# Mutating a helical minibinder against an SRPBCC family protein

Target, an SRPBCC family protein from Actinomycetes: MQTTLQKTGPAPADLVWERYMNPLLWTSWSPQIRGVDASDDRLRDGTTGTVHGPLAVEVTFEVLVVDEPARTWLWRAWVGPESLGLTLEHGVQDAVRGSGQRGTRTWLTVSGLAPLVLGYSPVAYLALGRLVS

Starting binder, 72 residues: SLEEEFVKLSKELLELVKKAKDDPDKAEEMIELIEKIYKAAKKMGPPYYKIAIFNMGDIYDKAKKLAKKKKQ

Modelled complex:
């Protein structure tokens, strides 16, 4: 199953991109994330890590591709067996908001088993809104 | 099936999240929906319950706080 979520907001595109690329900033826009341990300070191809969530739940991740010029990145995240994981692709673009003001659009395409994709969608929707704020 | 129920409830939660904007009148509906999702996830076996907690724990905690404030 694959679904795409998107949000547009007032934050500058450079800031939104930094919020994705710096794992120390993830707690600022994904409040369910309690902490992150990553193999690199800035995400790159092959970065691995662990996201710490509520009730000590741990999510393992691997960054597959970071395209700095395109401002897109692709990663996988899982709890337990990697076969029960998600593949996630994100992008950041300059955008014109409904008011006519400049802003940023971000998007997320999530691929995997339907219960995993749809179970993630509510918190992903809220997080993307915070990301571009 | 149990998987179909989990999927249906997750879709309902997404639509409720889009509409609610921290609406205290929707807090109890969110709590009940998330509790049904947790019940289904427990029956689906590991690691589905942990995945549900990671995905919905913050929403659940905030909905409980909002419902408590409404009731005084």
């Amino acid at each position: 199953m694959q679904t795409t979520l998107q949000k547009t907001g007032p934050a500058p595109a450079d800031l939104v991109w930094e919020r994705y690329m710096n794992p120390l900033l993830w707690t600022s826009w994904s409040p369910q994330i309690r902490g992150v341990d990553a193999s690199d300070d800035r995400l790159r191809d092959g970065t691995t890590g662990t996201v710490h969530g509520p009730l000590a739940v741990e999510v393992t991740f691997e960054v597959l591709v970071v395209d700095e010029p395109a401002r897109t990145w692709l990663w996988r995240a899982w709890v337990g067996p990697e076969s029960l994981g998600l593949t996630l692709e994100h992008g950041v673009q300059d955008a014109v908001r409904g008011s006519g003001q400049r802003g940023t659009r971000t998007w997320l395409t999530v691929s995997g088993l339907a219960p995993l994709v749809l179970g993630y969608s509510p918190v992903a929707y809220l997080a993307l809104g915070r990301l571009v704020s | 099936s149990l998987e179909e129920e989990f999927v249906k409830l997750s879709k309902e939660l997404l639509e409720l999240v889009k509409k609610a904007k921290d609406d205290p009148d929707k807090a109890e509906e969110m709590i009940e929906l998330i509790e049904k999702i947790y019940k289904a996830a427990k029956k689906m076996g590991p690691p589905y319950y942990k995945i549900a907690i990671f995905n919905m724990g913050d929403i659940y905690d905030k909905a409980k706080k909002l419902a408590k404030k409404k009731k005084q």

The site is largely nonpolar. Binder helix 1 lies along the target's helical stretch from Ala114 to Leu126, while binder helix 3 bridges that stretch and the target's strands around Val51 to Val59. All structures and binding effects here are computed predictions, not measurements. The starting binder is the current lead until a design surpasses it.

## Design 1: Arg36, Ala55, Val59

Q: Estimate whether arginine in place of Lys36, alanine in place of Asn55 and valine in place of Ile59 improve, impair or maintain binding.

A: They likely impair it greatly. Alanine cannot make Asn55's hydrogen bond to the target's Gly119 backbone. Ile59 rests against target Pro122, Val123 and Leu126, whereas the shorter valine only grazes Leu126. Either loss could matter; position 36 makes no lasting contact.

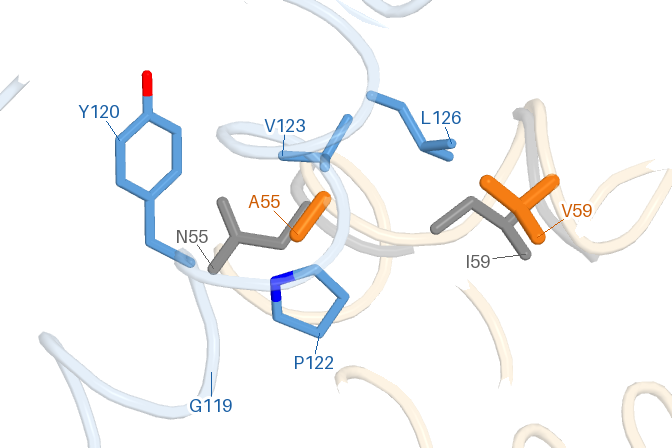
Ala55 and Val59 near target Gly119, Val123 and Leu126, with old side chains gray, new ones orange and target residues blue. Only one of the repeated predictions is pictured each time, with dashes for its possible hydrogen bonds; the description keeps to bonds found in a majority of the models.

## Design 2: Phe18, Leu50

Q: Could you assess whether phenylalanine in place of Lys18 and leucine in place of Lys50 make a better or worse binder?

A: A far worse binder is predicted. Phe18 still meets target Tyr125, and Leu50 target Val57 and Val79. Other binder residues lose contact with target Gly119 and Tyr125, which hardly explains so large a drop.

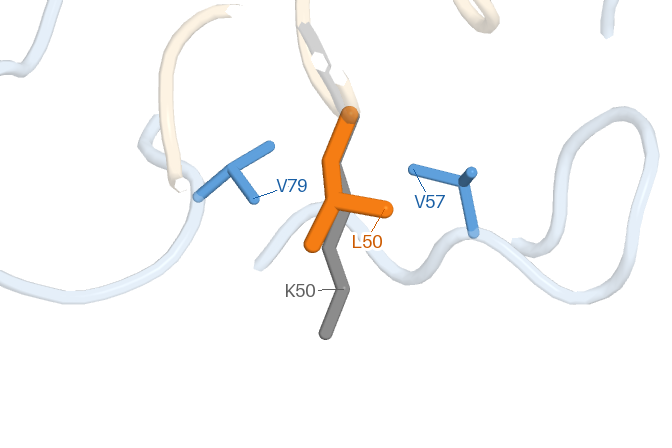
Leucine in place of Lys50, beside target Val57 and Val79.

## Design 3: Thr47, Thr57

Q: Explain briefly how threonine in place of both Pro47 and Gly57 changes binding.

A: It boosts predicted binding. Thr47 keeps target Leu84 and adds Val79, while Thr57 reaches target Pro54 where glycine offers no side chain. Either may help by covering more nonpolar surface. Both mutations join the current lead.

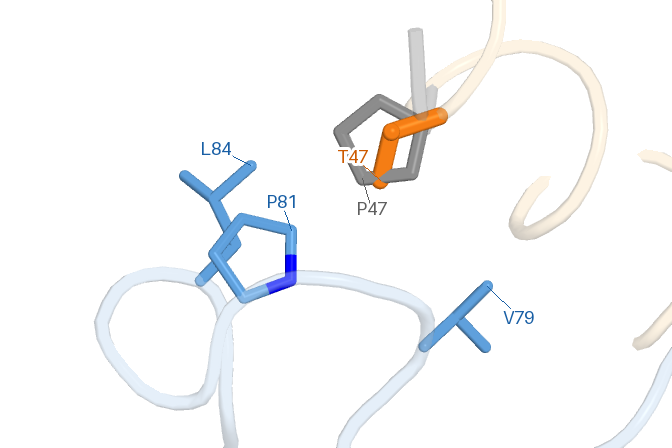
Threonine in place of Pro47, near target Val79, Pro81 and Leu84.

## Design 4: His10, Tyr11

Q: Is binding lost, gained or preserved with histidine in place of Ser10 and tyrosine in place of Lys11?

A: Predicted binding declines. Both positions still touch target Leu118, and His10 adds Gly119. However, binder Phe6 loses target Gly119 and binder Tyr48 loses target Pro115, suggesting that the new rings disturb the wider fit.

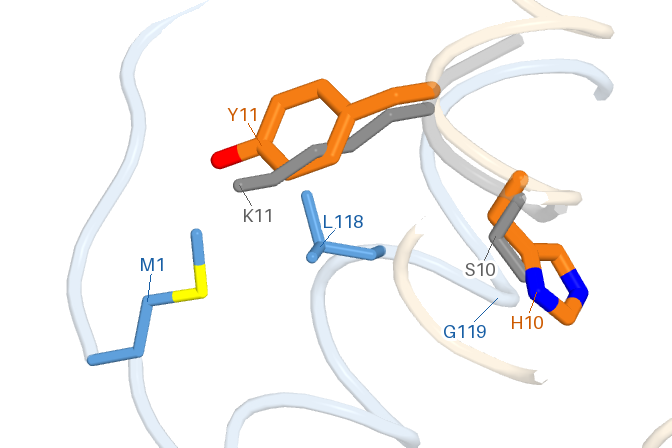
The new His10 and Tyr11, near target Leu118 and Gly119.

## Design 5: Asp3, Tyr13, Ala17

Q: How would you characterise the impact on the bound state of aspartate in place of Glu3, tyrosine in place of Leu13 and alanine in place of Val17?

A: Its modelled stability is essentially unaltered, so the current lead stays. Asp3 lets go of target Pro115, Tyr13 adds target Gly119, and Ala17 trades target Leu126 for Pro122. Gains and losses may cancel.

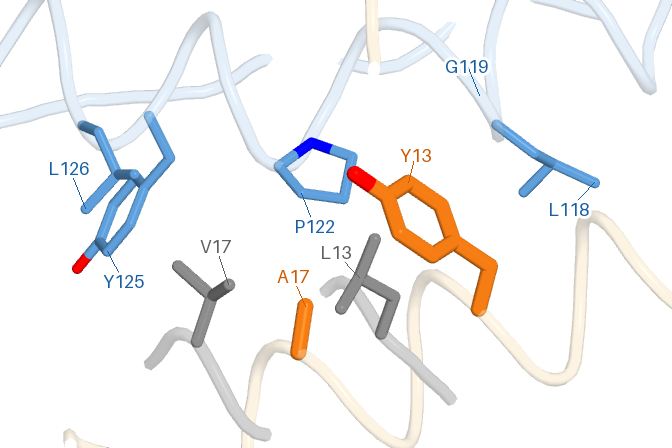
The new Tyr13 and Ala17, near target Gly119, Pro122 and Leu126.

## Design 6: Met48, Thr51, Ala53

Q: Estimate the effect on binding of methionine in place of Tyr48, threonine in place of Ile51 and alanine in place of Ile53.

A: They likely maintain it. Met48 keeps target Leu116 but loses Pro115, Thr51 only skims target Val79, and Ala53 scarcely reaches target Pro54, Leu55 and Val57. Full packing here appears dispensable.

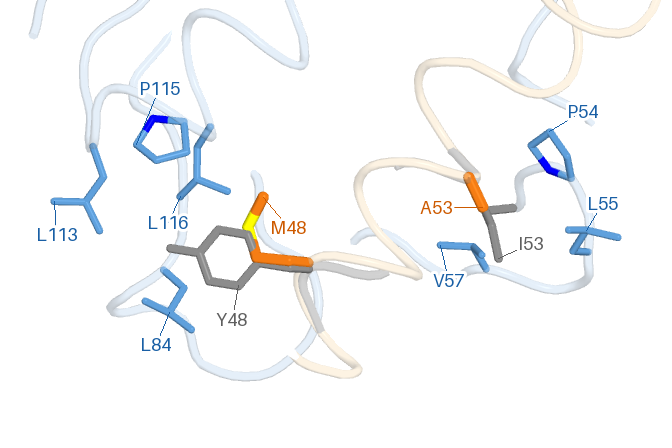
The new Met48 and Ala53, near target Pro54, Leu55, Pro115 and Leu116.

## Design 7: Trp17, His54, Asp55

Q: Do tryptophan in place of Val17, histidine in place of Phe54 and aspartate in place of Asn55 make a better or worse binder?

A: A far worse one is predicted, with no reliable pose from which to read contacts. Aspartate's side chain cannot donate a hydrogen bond as asparagine's can, histidine is more polar against target Val51 and Val59, and tryptophan could crowd target Leu126. Any might contribute.

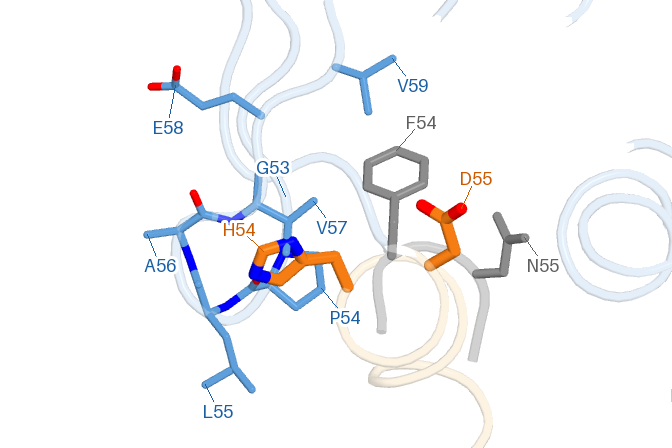
The new His54 and Asp55, laid onto the current lead's pose, with target Gly53 through Val59.

## Design 8: Met48, Phe53

Q: Explain how methionine in place of Tyr48 and phenylalanine in place of Ile53 change binding.

A: They leave predicted binding about as is. Met48 again gives up target Pro115, and Phe53 keeps target Leu55 but not Pro54 or Val57. Position 53 seems to accept both small and large nonpolar groups.

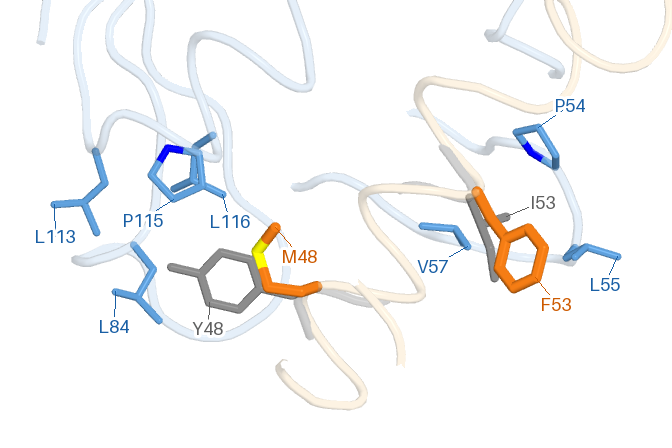
The new Met48 and Phe53, near target Leu55, Pro115 and Leu116.

## Design 9: Ala10, Tyr13, Met54

Q: Is binding lost, gained or preserved with alanine in place of Ser10, tyrosine in place of Leu13 and methionine in place of Phe54?

A: Computed binding declines, despite a new salt bridge between binder Asp58 and target Arg34. Met54 loses target Val51, while Ala10 still touches target Leu118. Since design 5 tolerates Tyr13, the missing phenyl ring or serine hydroxyl is the likelier cause.

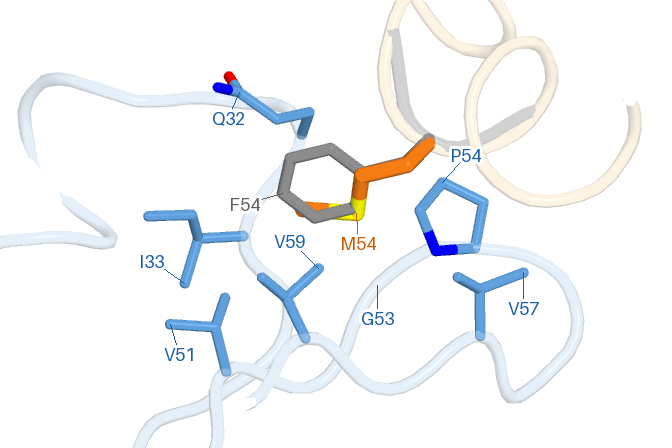
Methionine in place of Phe54, among target Gln32, Val51, Gly53 and Val59.

## Design 10: His48, Asn58

Q: How do histidine in place of Tyr48 and asparagine in place of Asp58 affect the bound state?

A: Its predicted stability is much the same. His48 loses target Pro115 and only brushes Leu116, though binder Met44 picks up that proline, perhaps compensating. Asn58 stays against target Pro31, with no evident benefit from shedding the charge.

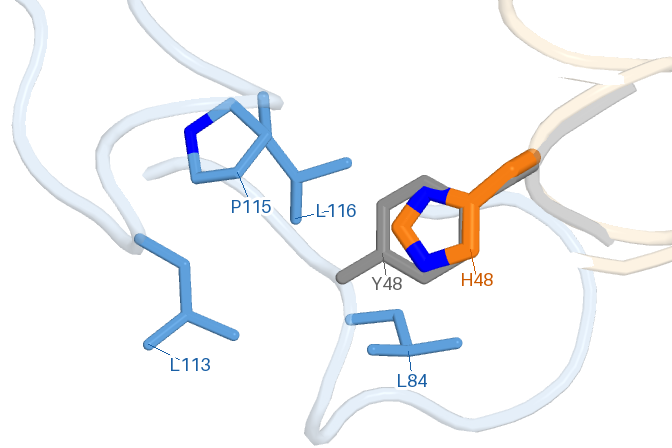
Histidine in place of Tyr48, near target Pro115 and Leu116.

## Design 11: Met18, Ser21, Tyr58

Q: Estimate the effect on binding of methionine in place of Lys18, serine in place of Lys21 and tyrosine in place of Asp58.

A: They likely improve it. Tyr58 spans target Pro31 and Leu126 as Ser21 withdraws from that leucine, and Met18 stays against target Tyr125. Uncharged groups may suit this nonpolar patch, though no mutation is isolated. All three join the current lead.

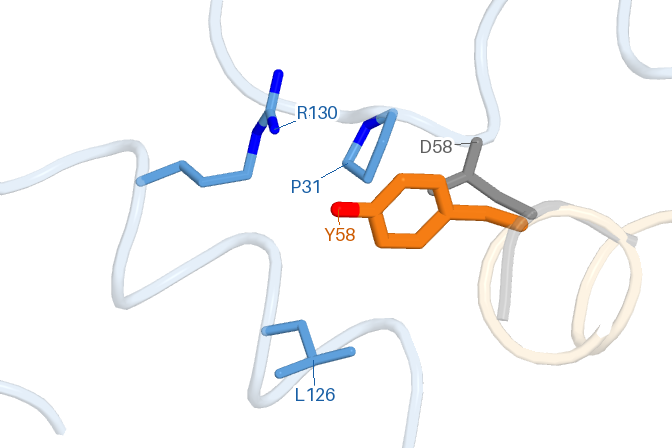
Tyrosine in place of Asp58, near target Pro31, Leu126 and Arg130.

## Design 12: Ala13, Trp48

Q: Could you assess whether alanine in place of Leu13 and tryptophan in place of Tyr48 make a better or worse binder?

A: Neither; it is expected to stay comparable. Ala13 nearly loses target Pro122, apparently at little cost, and Trp48 covers target Pro115 and Leu116 as tyrosine does.

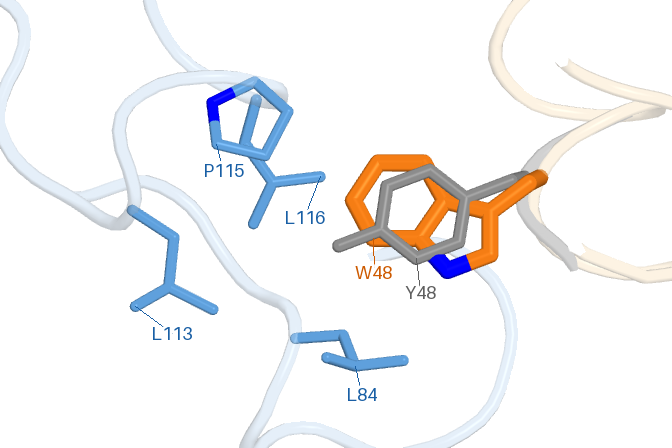
Tryptophan in place of Tyr48, near target Pro115 and Leu116.

## Design 13: Ala7, Arg42

Q: Explain how alanine in place of Val7 and arginine in place of Lys42 change binding.

A: They leave modelled binding roughly as is. Ala7 keeps target Pro115 but loses Ala114 and Leu118, suggesting those contacts add little. Neither residue at position 42 steadily engages the target.

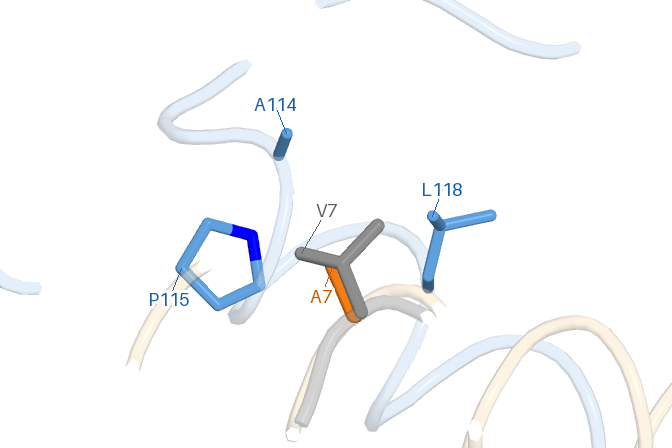
Alanine in place of Val7, near target Ala114, Pro115 and Leu118.

## Design 14: Val10, Leu17

Q: Is binding lost, gained or preserved with valine in place of Ser10 and leucine in place of Val17?

A: Predicted binding declines. Both new residues gain target Pro122, and Val10 adds Gly119, while binder Val7 and Met56 lose target Ala114 and Gly119 respectively. The contacts offer no clear explanation, but replacing Ser10 again accompanies a decline.

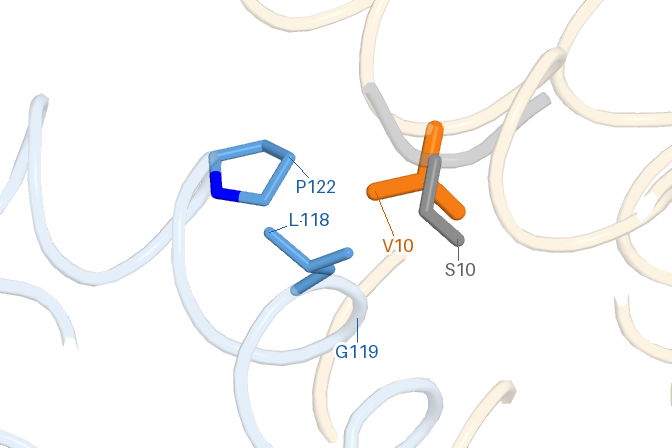
Valine in place of Ser10, near target Leu118, Gly119 and Pro122.

## Design 15: Tyr10, Val11

Q: What impact do tyrosine in place of Ser10 and valine in place of Lys11 have on the bound state?

A: The modelled bound state is destabilised. Both sit against target Leu118, and Tyr10 adds Gly119, but binder Phe54 and Met56 lose target Val57 and Gly119 respectively. Extra bulk on helix 1 may unsettle helix 3.

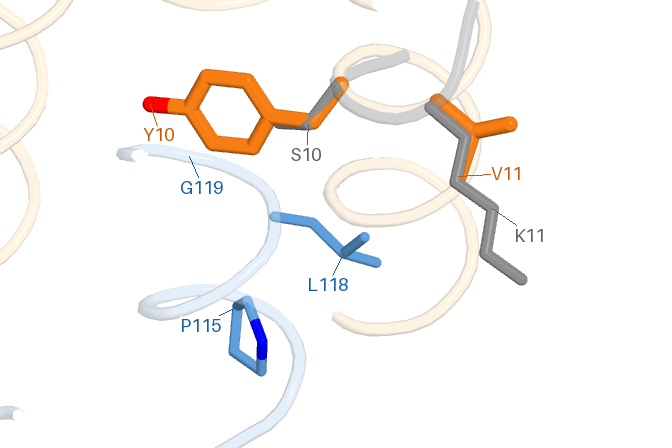
The new Tyr10 and Val11, near target Pro115, Leu118 and Gly119.

## Design 16: Ser3, Leu38, Trp48

Q: Estimate the effect on binding of serine in place of Glu3, leucine in place of Tyr38 and tryptophan in place of Tyr48.

A: They likely maintain it. Trp48 adds target Leu84 without evident reward, Ser3 hardly reaches target Pro115, and position 38 has no stable contact before or after.

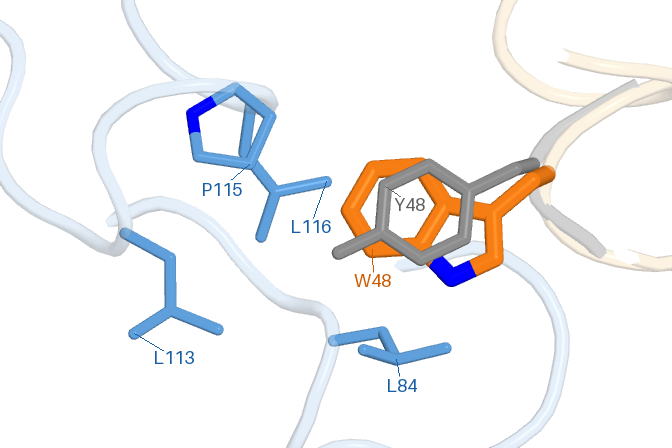
Tryptophan in place of Tyr48, near target Leu84, Pro115 and Leu116.

## Design 17: Gln18, Ser55, Asp58

Q: Do glutamine in place of Met18, serine in place of Asn55 and aspartate in place of Tyr58 make a better or worse binder?

A: A worse binder is predicted. Gln18 keeps target Tyr125. Ser55 hydrogen-bonds to the backbone of target Gly119 and Val123 but loses asparagine's packing against Gly119 and Tyr120. Asp58 exchanges target Pro31 and Leu126 for a Gln32 backbone hydrogen bond and an Arg34 salt bridge. These polar links, which compete with water, may not repay the lost packing.

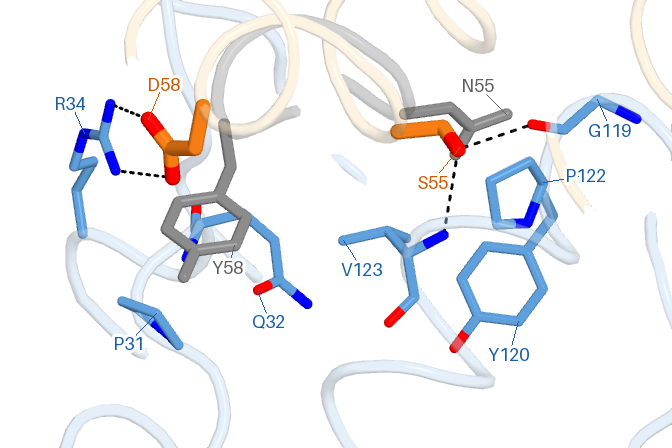
The new Ser55 and Asp58, near target Gln32, Arg34, Gly119 and Val123.

## Design 18: Trp48, Ala58

Q: Explain how tryptophan in place of Tyr48 and alanine in place of Tyr58 change binding.

A: They leave computed binding about as is. Trp48 keeps target Pro115 and Leu116, while Ala58 retains target Pro31 but loses Leu126. This cautions against crediting design 11 to the Tyr58 ring alone.

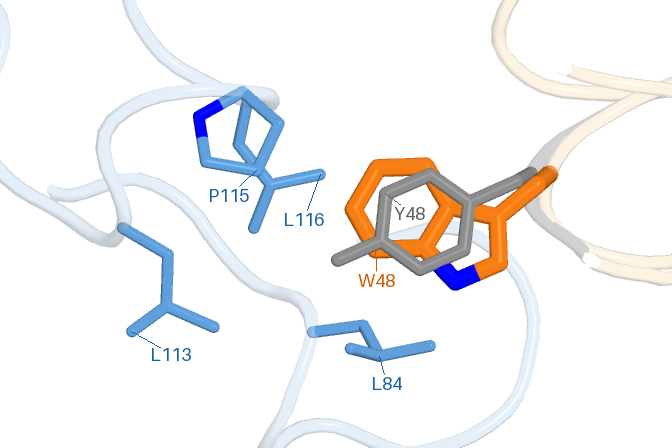
Tryptophan in place of Tyr48, with target Leu113, Pro115 and Leu116.

## What this target wants from a binder

Design 11 is the best overall, predicted to bind better than the start and carrying Met18, Ser21, Thr47, Thr57 and Tyr58: SLEEEFVKLSKELLELVMKASDDPDKAEEMIELIEKIYKAAKKMGPTYYKIAIFNMTYIYDKAKKLAKKKKQ

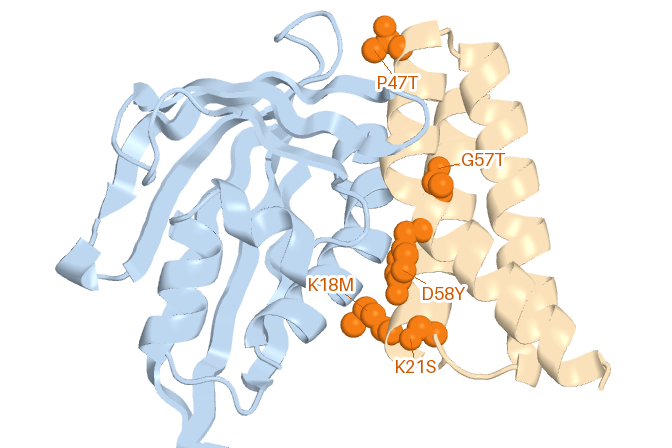
The final complex, target pale blue and binder pale orange, with mutated side chains as orange spheres.

The predictions favor keeping asparagine at binder position 55, which both hydrogen-bonds to and fits against target Gly119; phenylalanine at 54, against the target's strands; and small, polar serine at 10, beside target Leu118. Every design replacing one of these fares worse, though always alongside other mutations. Lys50 and Ile59 merit keeping on thinner evidence.

They also favor threonines at 47 and 57 together, reaching target Val79 and Pro54, and the uncharged set of Met18, Ser21 and Tyr58 around target Tyr125, Leu126 and Pro31. Binder positions 3, 7, 13, 48, 51 and 53 appear tolerant. The predictions argue against adding bulk at 10, shrinking or charging 55, removing the phenyl ring at 54, or assuming that extra contacts or a salt bridge will strengthen binding.